User: The target is the C-terminal domain of a bacterial EcoRII-type restriction endonuclease, and the design is a 76-residue minibinder.

Target sequence: MEVDNWVKTKDGWLIGISCKRTLRERWKQVSSADSTNLSKFKIKYIYHIITYDEDLSDDKLTLLGGQRHIFFLPDNSRRLEYARNHVGLKDYVKPISELIILLKTEVK

Starting binder: MSEKEKKKYVKLAIKEAKKQGKKYEVIIIIPKSKKESFVNVEKTKDGTLYIIIQSEDAEFLKKQFENLGIFVLEIN

This is the structural model for those sequences.
């Protein structure tokens, strides 16, 4: 699994975190990290900070979101606005500004 | 950038943030290479959580956090 850093959570599982401009050149490698493999290694979530969201399709978000991947997008992006109003996406797509609050609740 | 070099920069960034009078929680590093980005999350002994981000979109990211009143240290 290609991530920038591993974060240990209070429940003893890991969160992998990465920062990329786009997911495009990495999405095949990321998609191999399904929920079964994450659980095998006690990985709770993979967090993706994506600073340029034009290349994120609903299909990529839905596929990876269902496999415990969470995407942090620019707070003013149109993709984020759409996702937050969509029941199937709102749990997997979050504003970058929420990252610090969420990490404070998770990090041991 | 190697993992050893990344760890060194993260430690130096946190040291700089602690020296200043503001309680920084986000540290943004402007890369010399536009293709090199990373994120590191560290919780220090005093309980402060730091998010260290190197990105070519550094100025944009800084504004995202500053709009919430979070002090952001920019390094380069």
């Amino acid at each position: 699994m290609e991530v920038d850093n591993w974060v240990k959570t209070k429940d003893g599982w890991l969160i992998g975190i990465s920062c990329k401009r786009t997911l495009r050149e990495r999405w095949k490698q990321v998609s191999s990290a399904d929920s079964t493999n994450l659980s095998k290694f006690k990985i709770k979530y993979i967090y993706h900070i994506i600073t340029y969201d034009e290349d994120l399709s609903d299909d990529k978000l839905t596929l990876l979101g269902g496999q415990r991947h969470i995407f942090f997008l620019p707070d003013n992006s149109r993709r984020l606005e759409y996702a937050r109003n969509h029941v199937g996406l709102k749990d997997y797509v979050k504003p970058i500004s929420e990252l610090i609050i969420l990490l404070k609740t998770e990090v041991k | 950038m190697s993992e050893k070099e990344k760890k060194k920069y993260v430690k130096l960034a946190i040291k700089e943030a602690k020296k200043q009078g503001k309680k920084y929680e986000v540290i943004i590093i402007i890369p010399k290479s536009k293709k090199e980005s990373f994120v590191n999350v560290e919780k220090t002994k005093d309980g402060t959580l730091y998010i260290i981000i190197q990105s070519e979109d550094a100025e944009f990211l800084k504004k995202q956090f500053e709009n919430l009143g979070i002090f952001v240290l920019e390094i380069n």

Where do they meet?

Model: The site runs from the target's strand residues Asp4, Asn5 and Cys19, past Arg21, Thr51, Pro74 and Asp75 in loops, to a helical face bearing Ile96, Ile100, Leu103 and Lys104. All structures and effects on binding here are computed, not measured. Each step is compared with the baseline, the best design so far.

User: Binder Glu25 touches target Ile100 and pairs with Lys104, binder Lys43 meets target Val107, and binder Asp57 bonds to target Arg21 and Thr51. After E25D, K43E and D57E, does binding go down?

Model: Yes, predicted binding goes down. Positions 25 and 43 now reach target Lys108, but Glu57 loses the salt bridge to target Arg21, and a backbone hydrogen bond to target Asp4 disappears. The longer acid may fit poorly, though its effect isn't isolated.

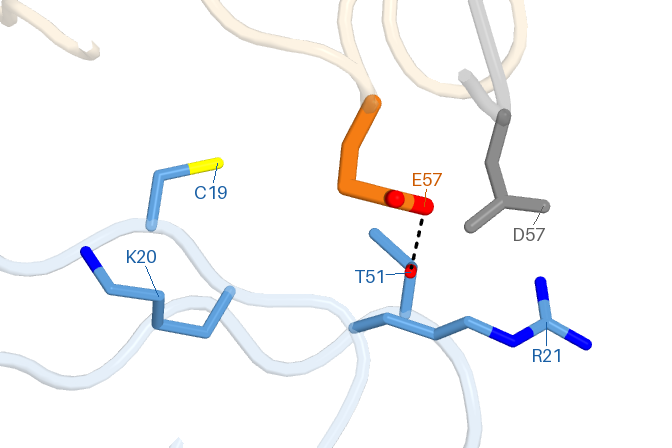
D57E beside target Arg21 and Thr51, with the old side chain gray, the new one orange and target residues blue. Here and below, any dashes link polar atoms that lie close in one sampled model; some don't hold up in repeat predictions, and the text doesn't count them.

User: Binder Phe38 rests on target Asp4, and binder Glu56 forms a salt bridge with target Arg21. Do F38R and E56M do anything to binding?

Model: Yes, they weaken it in the prediction. Arg38 still touches target Asp4, but Met56 has no lasting partner. Removing a negative charge beside the target's arginine is a plausible cost.

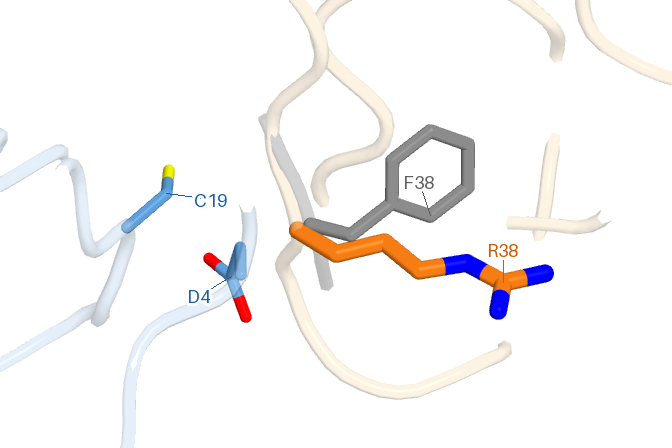
F38R beside target Asp4 and Cys19.

User: In the binder's second helix, Phe60 lies against target Pro74, and Gln64 hydrogen-bonds to the backbone of target Asp75. Do F60Y and Q64A leave binding intact?

Model: Yes, predicted binding is essentially untouched, and the baseline stays. Ala64 gives up the hydrogen bond while Tyr60 makes one to the same backbone, so the mutations may offset each other.

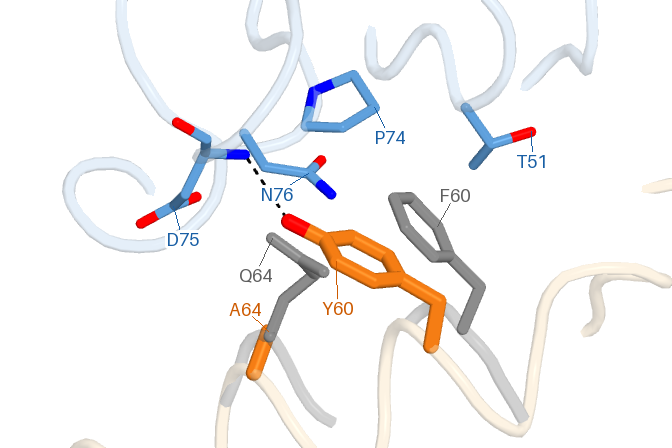
F60Y and Q64A near target Pro74 and Asp75.

User: Binder Lys6 and Val26 only graze target Asp4 and Ile100 respectively, while Asp57 pairs with target Arg21. What's the verdict on K6P, V26L and D57Q?

Model: Very unfavourable, with much weaker predicted binding. Leu26 settles against target Ile100, but neutral Gln57 touches target Arg21 without a salt bridge, and contacts with target Asp4 vanish. The missing charge may matter, and proline may also disturb the binder's first helix.

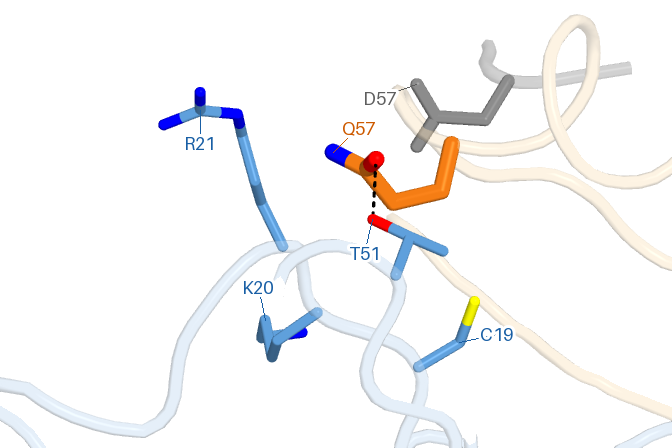
D57Q near target Arg21 and Thr51, with the old binder overlaid on the new pose.

User: Binder Phe38 contacts target Asp4, and binder Ile70, in a loop, brushes target Ile100. Does binding drop after F38W and I70V?

Model: No, it is predicted to stay level, and neither mutation is kept. Trp38 only skims target Asp4 and Cys19, while Val70 sits more firmly on target Ile100. Both preserve their side chain's character, which may explain the tolerance.

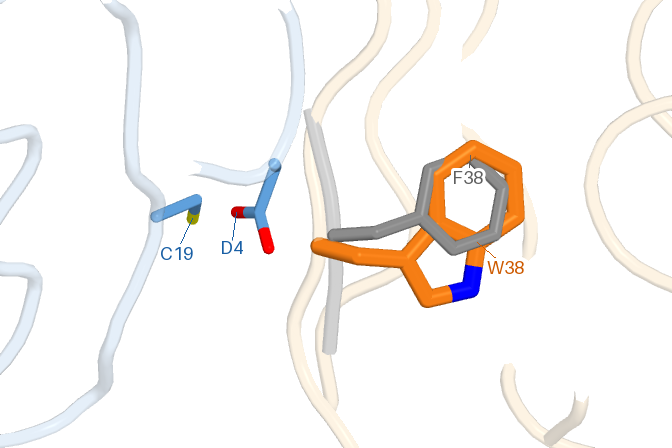
F38W beside target Asp4 and Cys19.

User: Binder Glu25 pairs with target Lys104, binder Glu42 has no steady partner, and binder Gln64 bonds to target Asp75. Do E25D, E42V and Q64S affect binding at all?

Model: Yes, modelled binding weakens. Asp25 and Ser64 preserve those polar links, and Val42 stays off the target. Binder Leu49 and Ile51 lose some hydrophobic contact with the target, which may contribute, but no single mutation is clearly responsible.

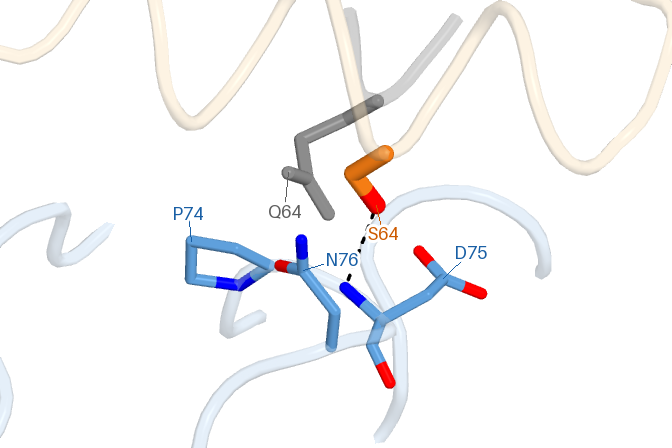
Q64S near target Pro74, Asp75 and Asn76.

User: Binder Ser37, in a loop, hydrogen-bonds to the backbone of target Cys19, and binder Phe65 leans on target Ile96. Does binding survive S37F and F65H?

Model: No, it is predicted to suffer badly. No reliable bound arrangement emerges, so new contacts are unknown. Phenylalanine may crowd the serine's space, and the more polar histidine may suit the target's isoleucine poorly.

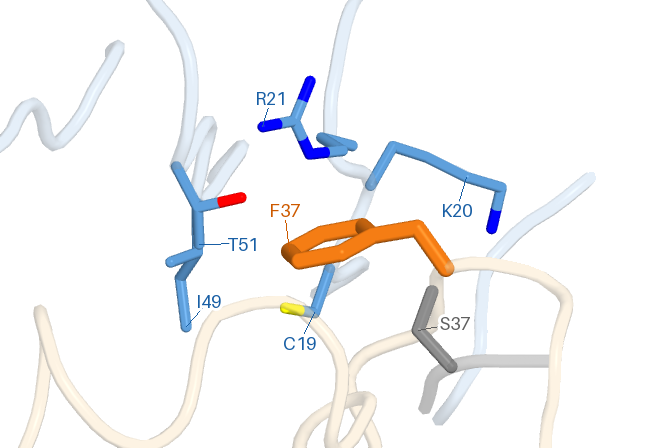
S37F near target Cys19 and Arg21, with the variant overlaid on the earlier design's pose.

User: Binder Glu25, Phe60 and Gln64 engage target Lys104, Pro74 and Asp75 respectively. What's the verdict on E25D, F60L and Q64N?

Model: Favourable: predicted binding improves, and all three enter the baseline. Asp25 keeps the salt bridge, Leu60 still covers the proline, and Asn64 adds a hydrogen bond to target Asp75 while retaining the backbone one. Binder Asn40 also gains a bond to target Asn5. The shorter amide plausibly fits the loop better, but the credit belongs to the set.

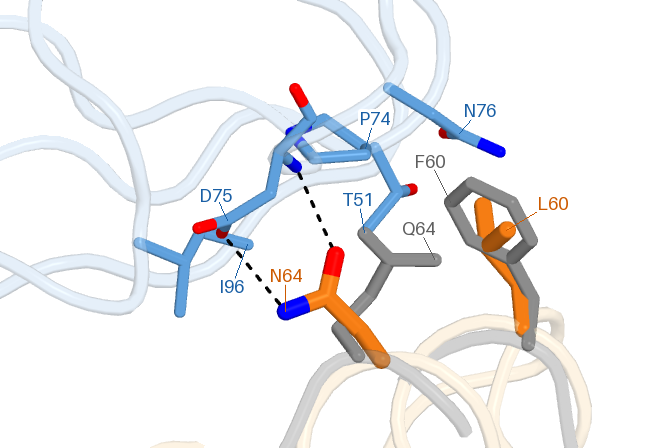
Q64N and F60L near target Pro74 and Asp75.

User: Binder Ser55, on the third strand, grazes target Thr51, and Asn64 has those bonds to target Asp75. After S55A and N64Q, does binding fall?

Model: Yes, it falls in the prediction. Ala55 reaches target Cys19, while Gln64 lies against target Pro74 and Ile96 without the hydrogen bonds. Binder Glu56 also loses its salt bridge. The new packing apparently fails to replace these polar links.

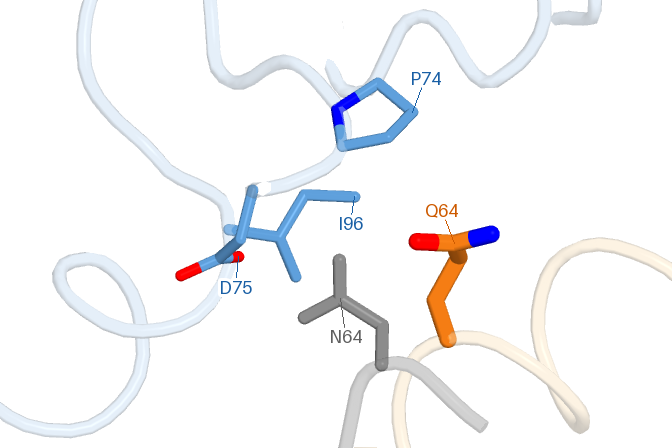
N64Q among target Pro74, Asp75 and Ile96.

User: Binder Asp25 pairs with target Lys104, while binder Phe38 and Leu61 touch target Asp4 and Thr51 respectively. Do D25N, F38W and L61R change binding?

Model: Yes, computed binding weakens sharply, with no dependable placement of the binder. F38W is tolerated in an earlier step, so suspicion falls on the lost charge at 25 and on forcing a charged arginine into leucine's packing position.

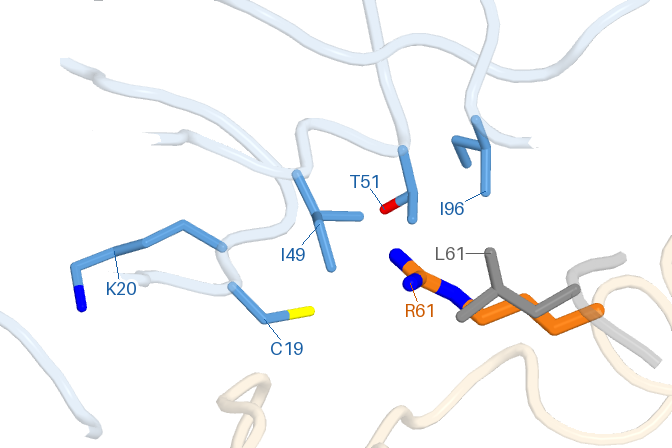
L61R near target Ile49, Thr51 and Ile96, with the variant overlaid on the earlier design's pose.

User: Binder Ser37 touches target Cys19, binder Ile51 skims target Ile100 and Leu103, and binder Leu68 meets target Ser97. Do S37D, I51Y and L68E leave binding intact?

Model: No, they severely impair predicted binding, and the complex is too uncertain to read contacts from. The new acids may be costly to bury, or tyrosine may be too large beside the target's helix.

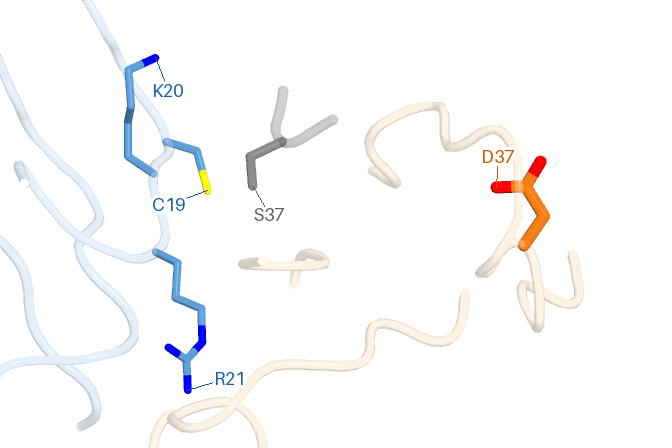
S37D near target Cys19, Lys20 and Arg21, with the variant overlaid on the earlier design's pose.

User: Binder Ser37 meets target Cys19, binder Asp57 bonds to target Arg21 and Thr51, and binder Leu61 rests on that threonine. How do S37Q, D57Y and L61F fare?

Model: Very unfavourably, with far weaker binding expected. Gln37 makes only glancing contacts, Tyr57 bonds to the backbone of target Thr51, and Phe61 reaches target Ile49, Pro74 and Ile96. Position 57's salt bridge and contacts with target Asp4 are lost, suggesting that the added bulk shifts the binder.

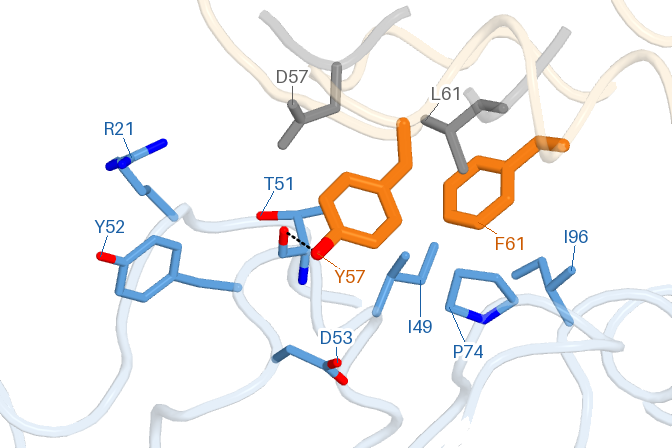
D57Y and L61F among target Arg21, Thr51, Pro74 and Ile96.

User: Binder Asp25 pairs with target Lys104, binder Ser55 brushes target Thr51, and binder Asn64 bonds to target Asp75. Does binding go down with D25E, S55G and N64Y?

Model: Yes, predicted binding drops steeply. Glu25 keeps the salt bridge, and Gly55 has no stable contact. Tyr64 bonds to target Asp75 but no longer to its backbone, and binder Leu60 leaves target Pro74. The ring may crowd this loop, while glycine may loosen the binder's strand.

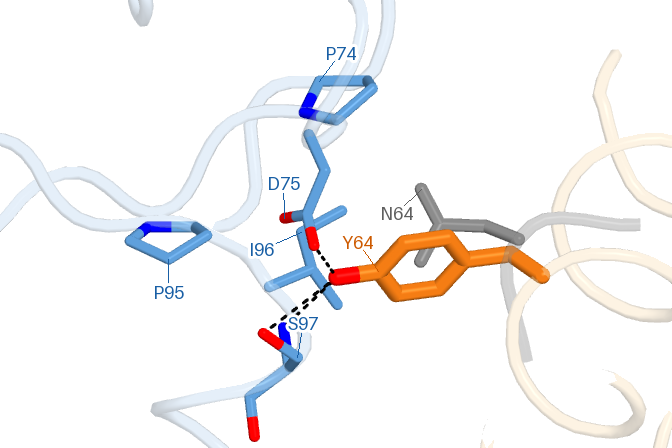
N64Y near target Pro74, Asp75 and Ile96.

User: Binder Phe38, Leu60 and Leu68 lie against target Asp4, Pro74 and Ser97 respectively. Do F38E, L60I and L68G make any difference?

Model: Yes, they weaken modelled binding. Ile60 holds its contact, but Glu38 and Gly68 hardly reach their partners, and hydrogen bonds to target Asn5 disappear. Glutamate may repel target Asp4, and glycine may destabilise the binder's helix.

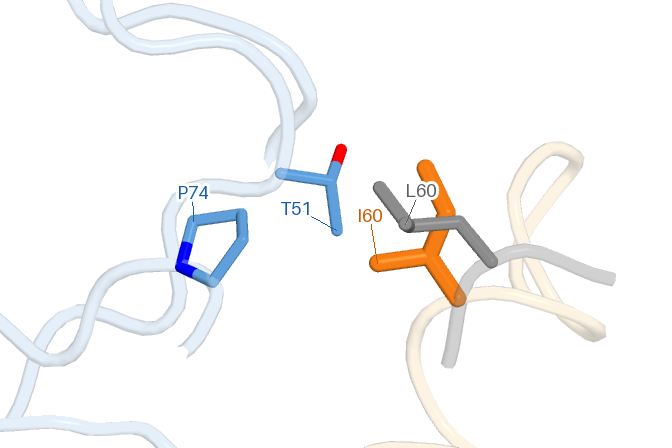
L60I beside target Thr51 and Pro74.

User: Binder Pro31, on the first strand, has no steady target contact, and binder Leu68 touches target Ser97. Is binding preserved with P31V and L68A?

Model: Yes, and it is predicted to improve, so both join the baseline. Val31 stays off the target, and Ala68 only grazes target Ser97. Elsewhere, binder Ile28 and Ile51 gain packing on target Ile100 and Leu103 respectively, and binder Glu36 pairs with target Arg26, though binder Asn64 loses its extra hydrogen bond. Valine suits strands and alanine suits helices, so the benefit may come indirectly through the fold.

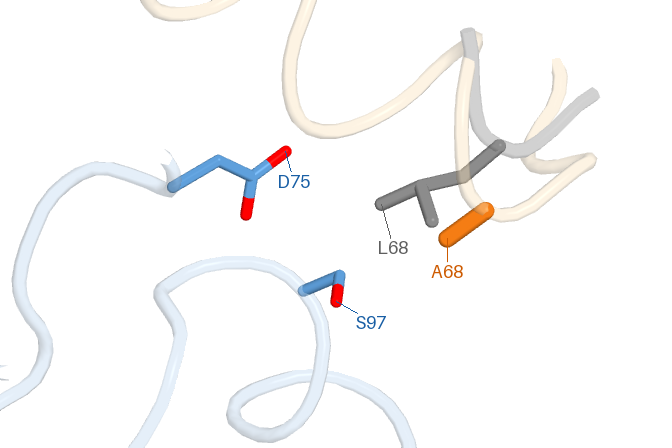
L68A near target Asp75 and Ser97.

User: Binder loop residues Asp25 and Glu36 form salt bridges with target Lys104 and Arg26 respectively. What's the verdict on D25W and E36D?

Model: Unfavourable, with weaker predicted binding. Trp25 lies on target Ile100 and Lys104 but offers no charge, and Asp36 scarcely reaches target Arg26. Losing both salt bridges probably outweighs the added packing.

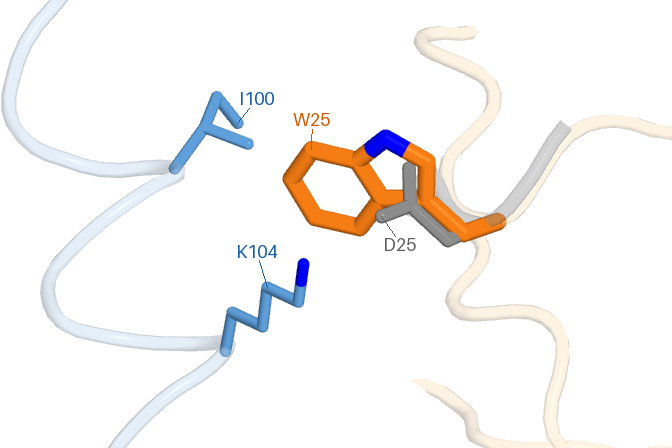
D25W beside target Ile100 and Lys104.

User: Which design comes out best, and what does this target want?

Model: The best predicted binder carries E25D, P31V, F60L, Q64N and L68A.

Final sequence: MSEKEKKKYVKLAIKEAKKQGKKYDVIIIIVKSKKESFVNVEKTKDGTLYIIIQSEDAELLKKNFENAGIFVLEIN

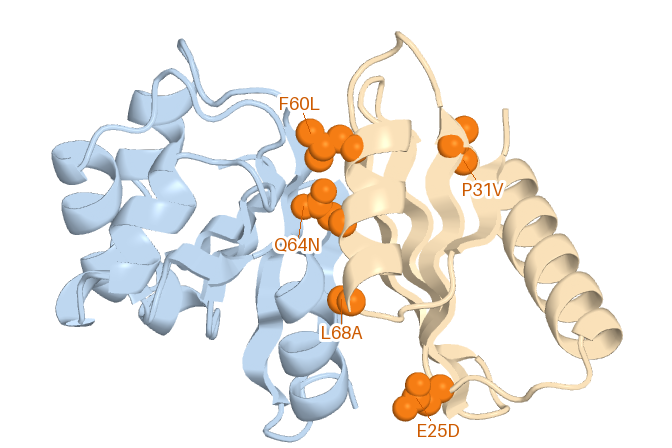
The final complex, with the target pale blue, the binder pale orange and side chains that differ from the start as orange spheres.

The predictions favour a binder strand whose Val39 and Val41 make backbone hydrogen bonds to target Asp4 and Asn5. Hydrophobic binder residues Val26, Ile28, Leu49, Ile51, Leu61, Phe65 and Ile70 cover the target's helical face around Ile96, Ile100 and Leu103.

Around that core, they favour acids of suitable reach: binder Glu56 and Asp57 for target Arg21, binder Glu36 for target Arg26, and binder Asp25 for target Lys104. Binder Leu60 and Asn64 together suit the target's Pro74 and Asp75 loop. Small serine fits binder position 37, and alanine suffices at 68 alongside Val31.

Designs fare worse in the predictions when they remove those acids, put bulk at binder positions 37, 57 or 64, make 61 or 65 more polar, or introduce proline or glycine into helices and strands. Because every step combines mutations, these preferences for individual positions remain inferences.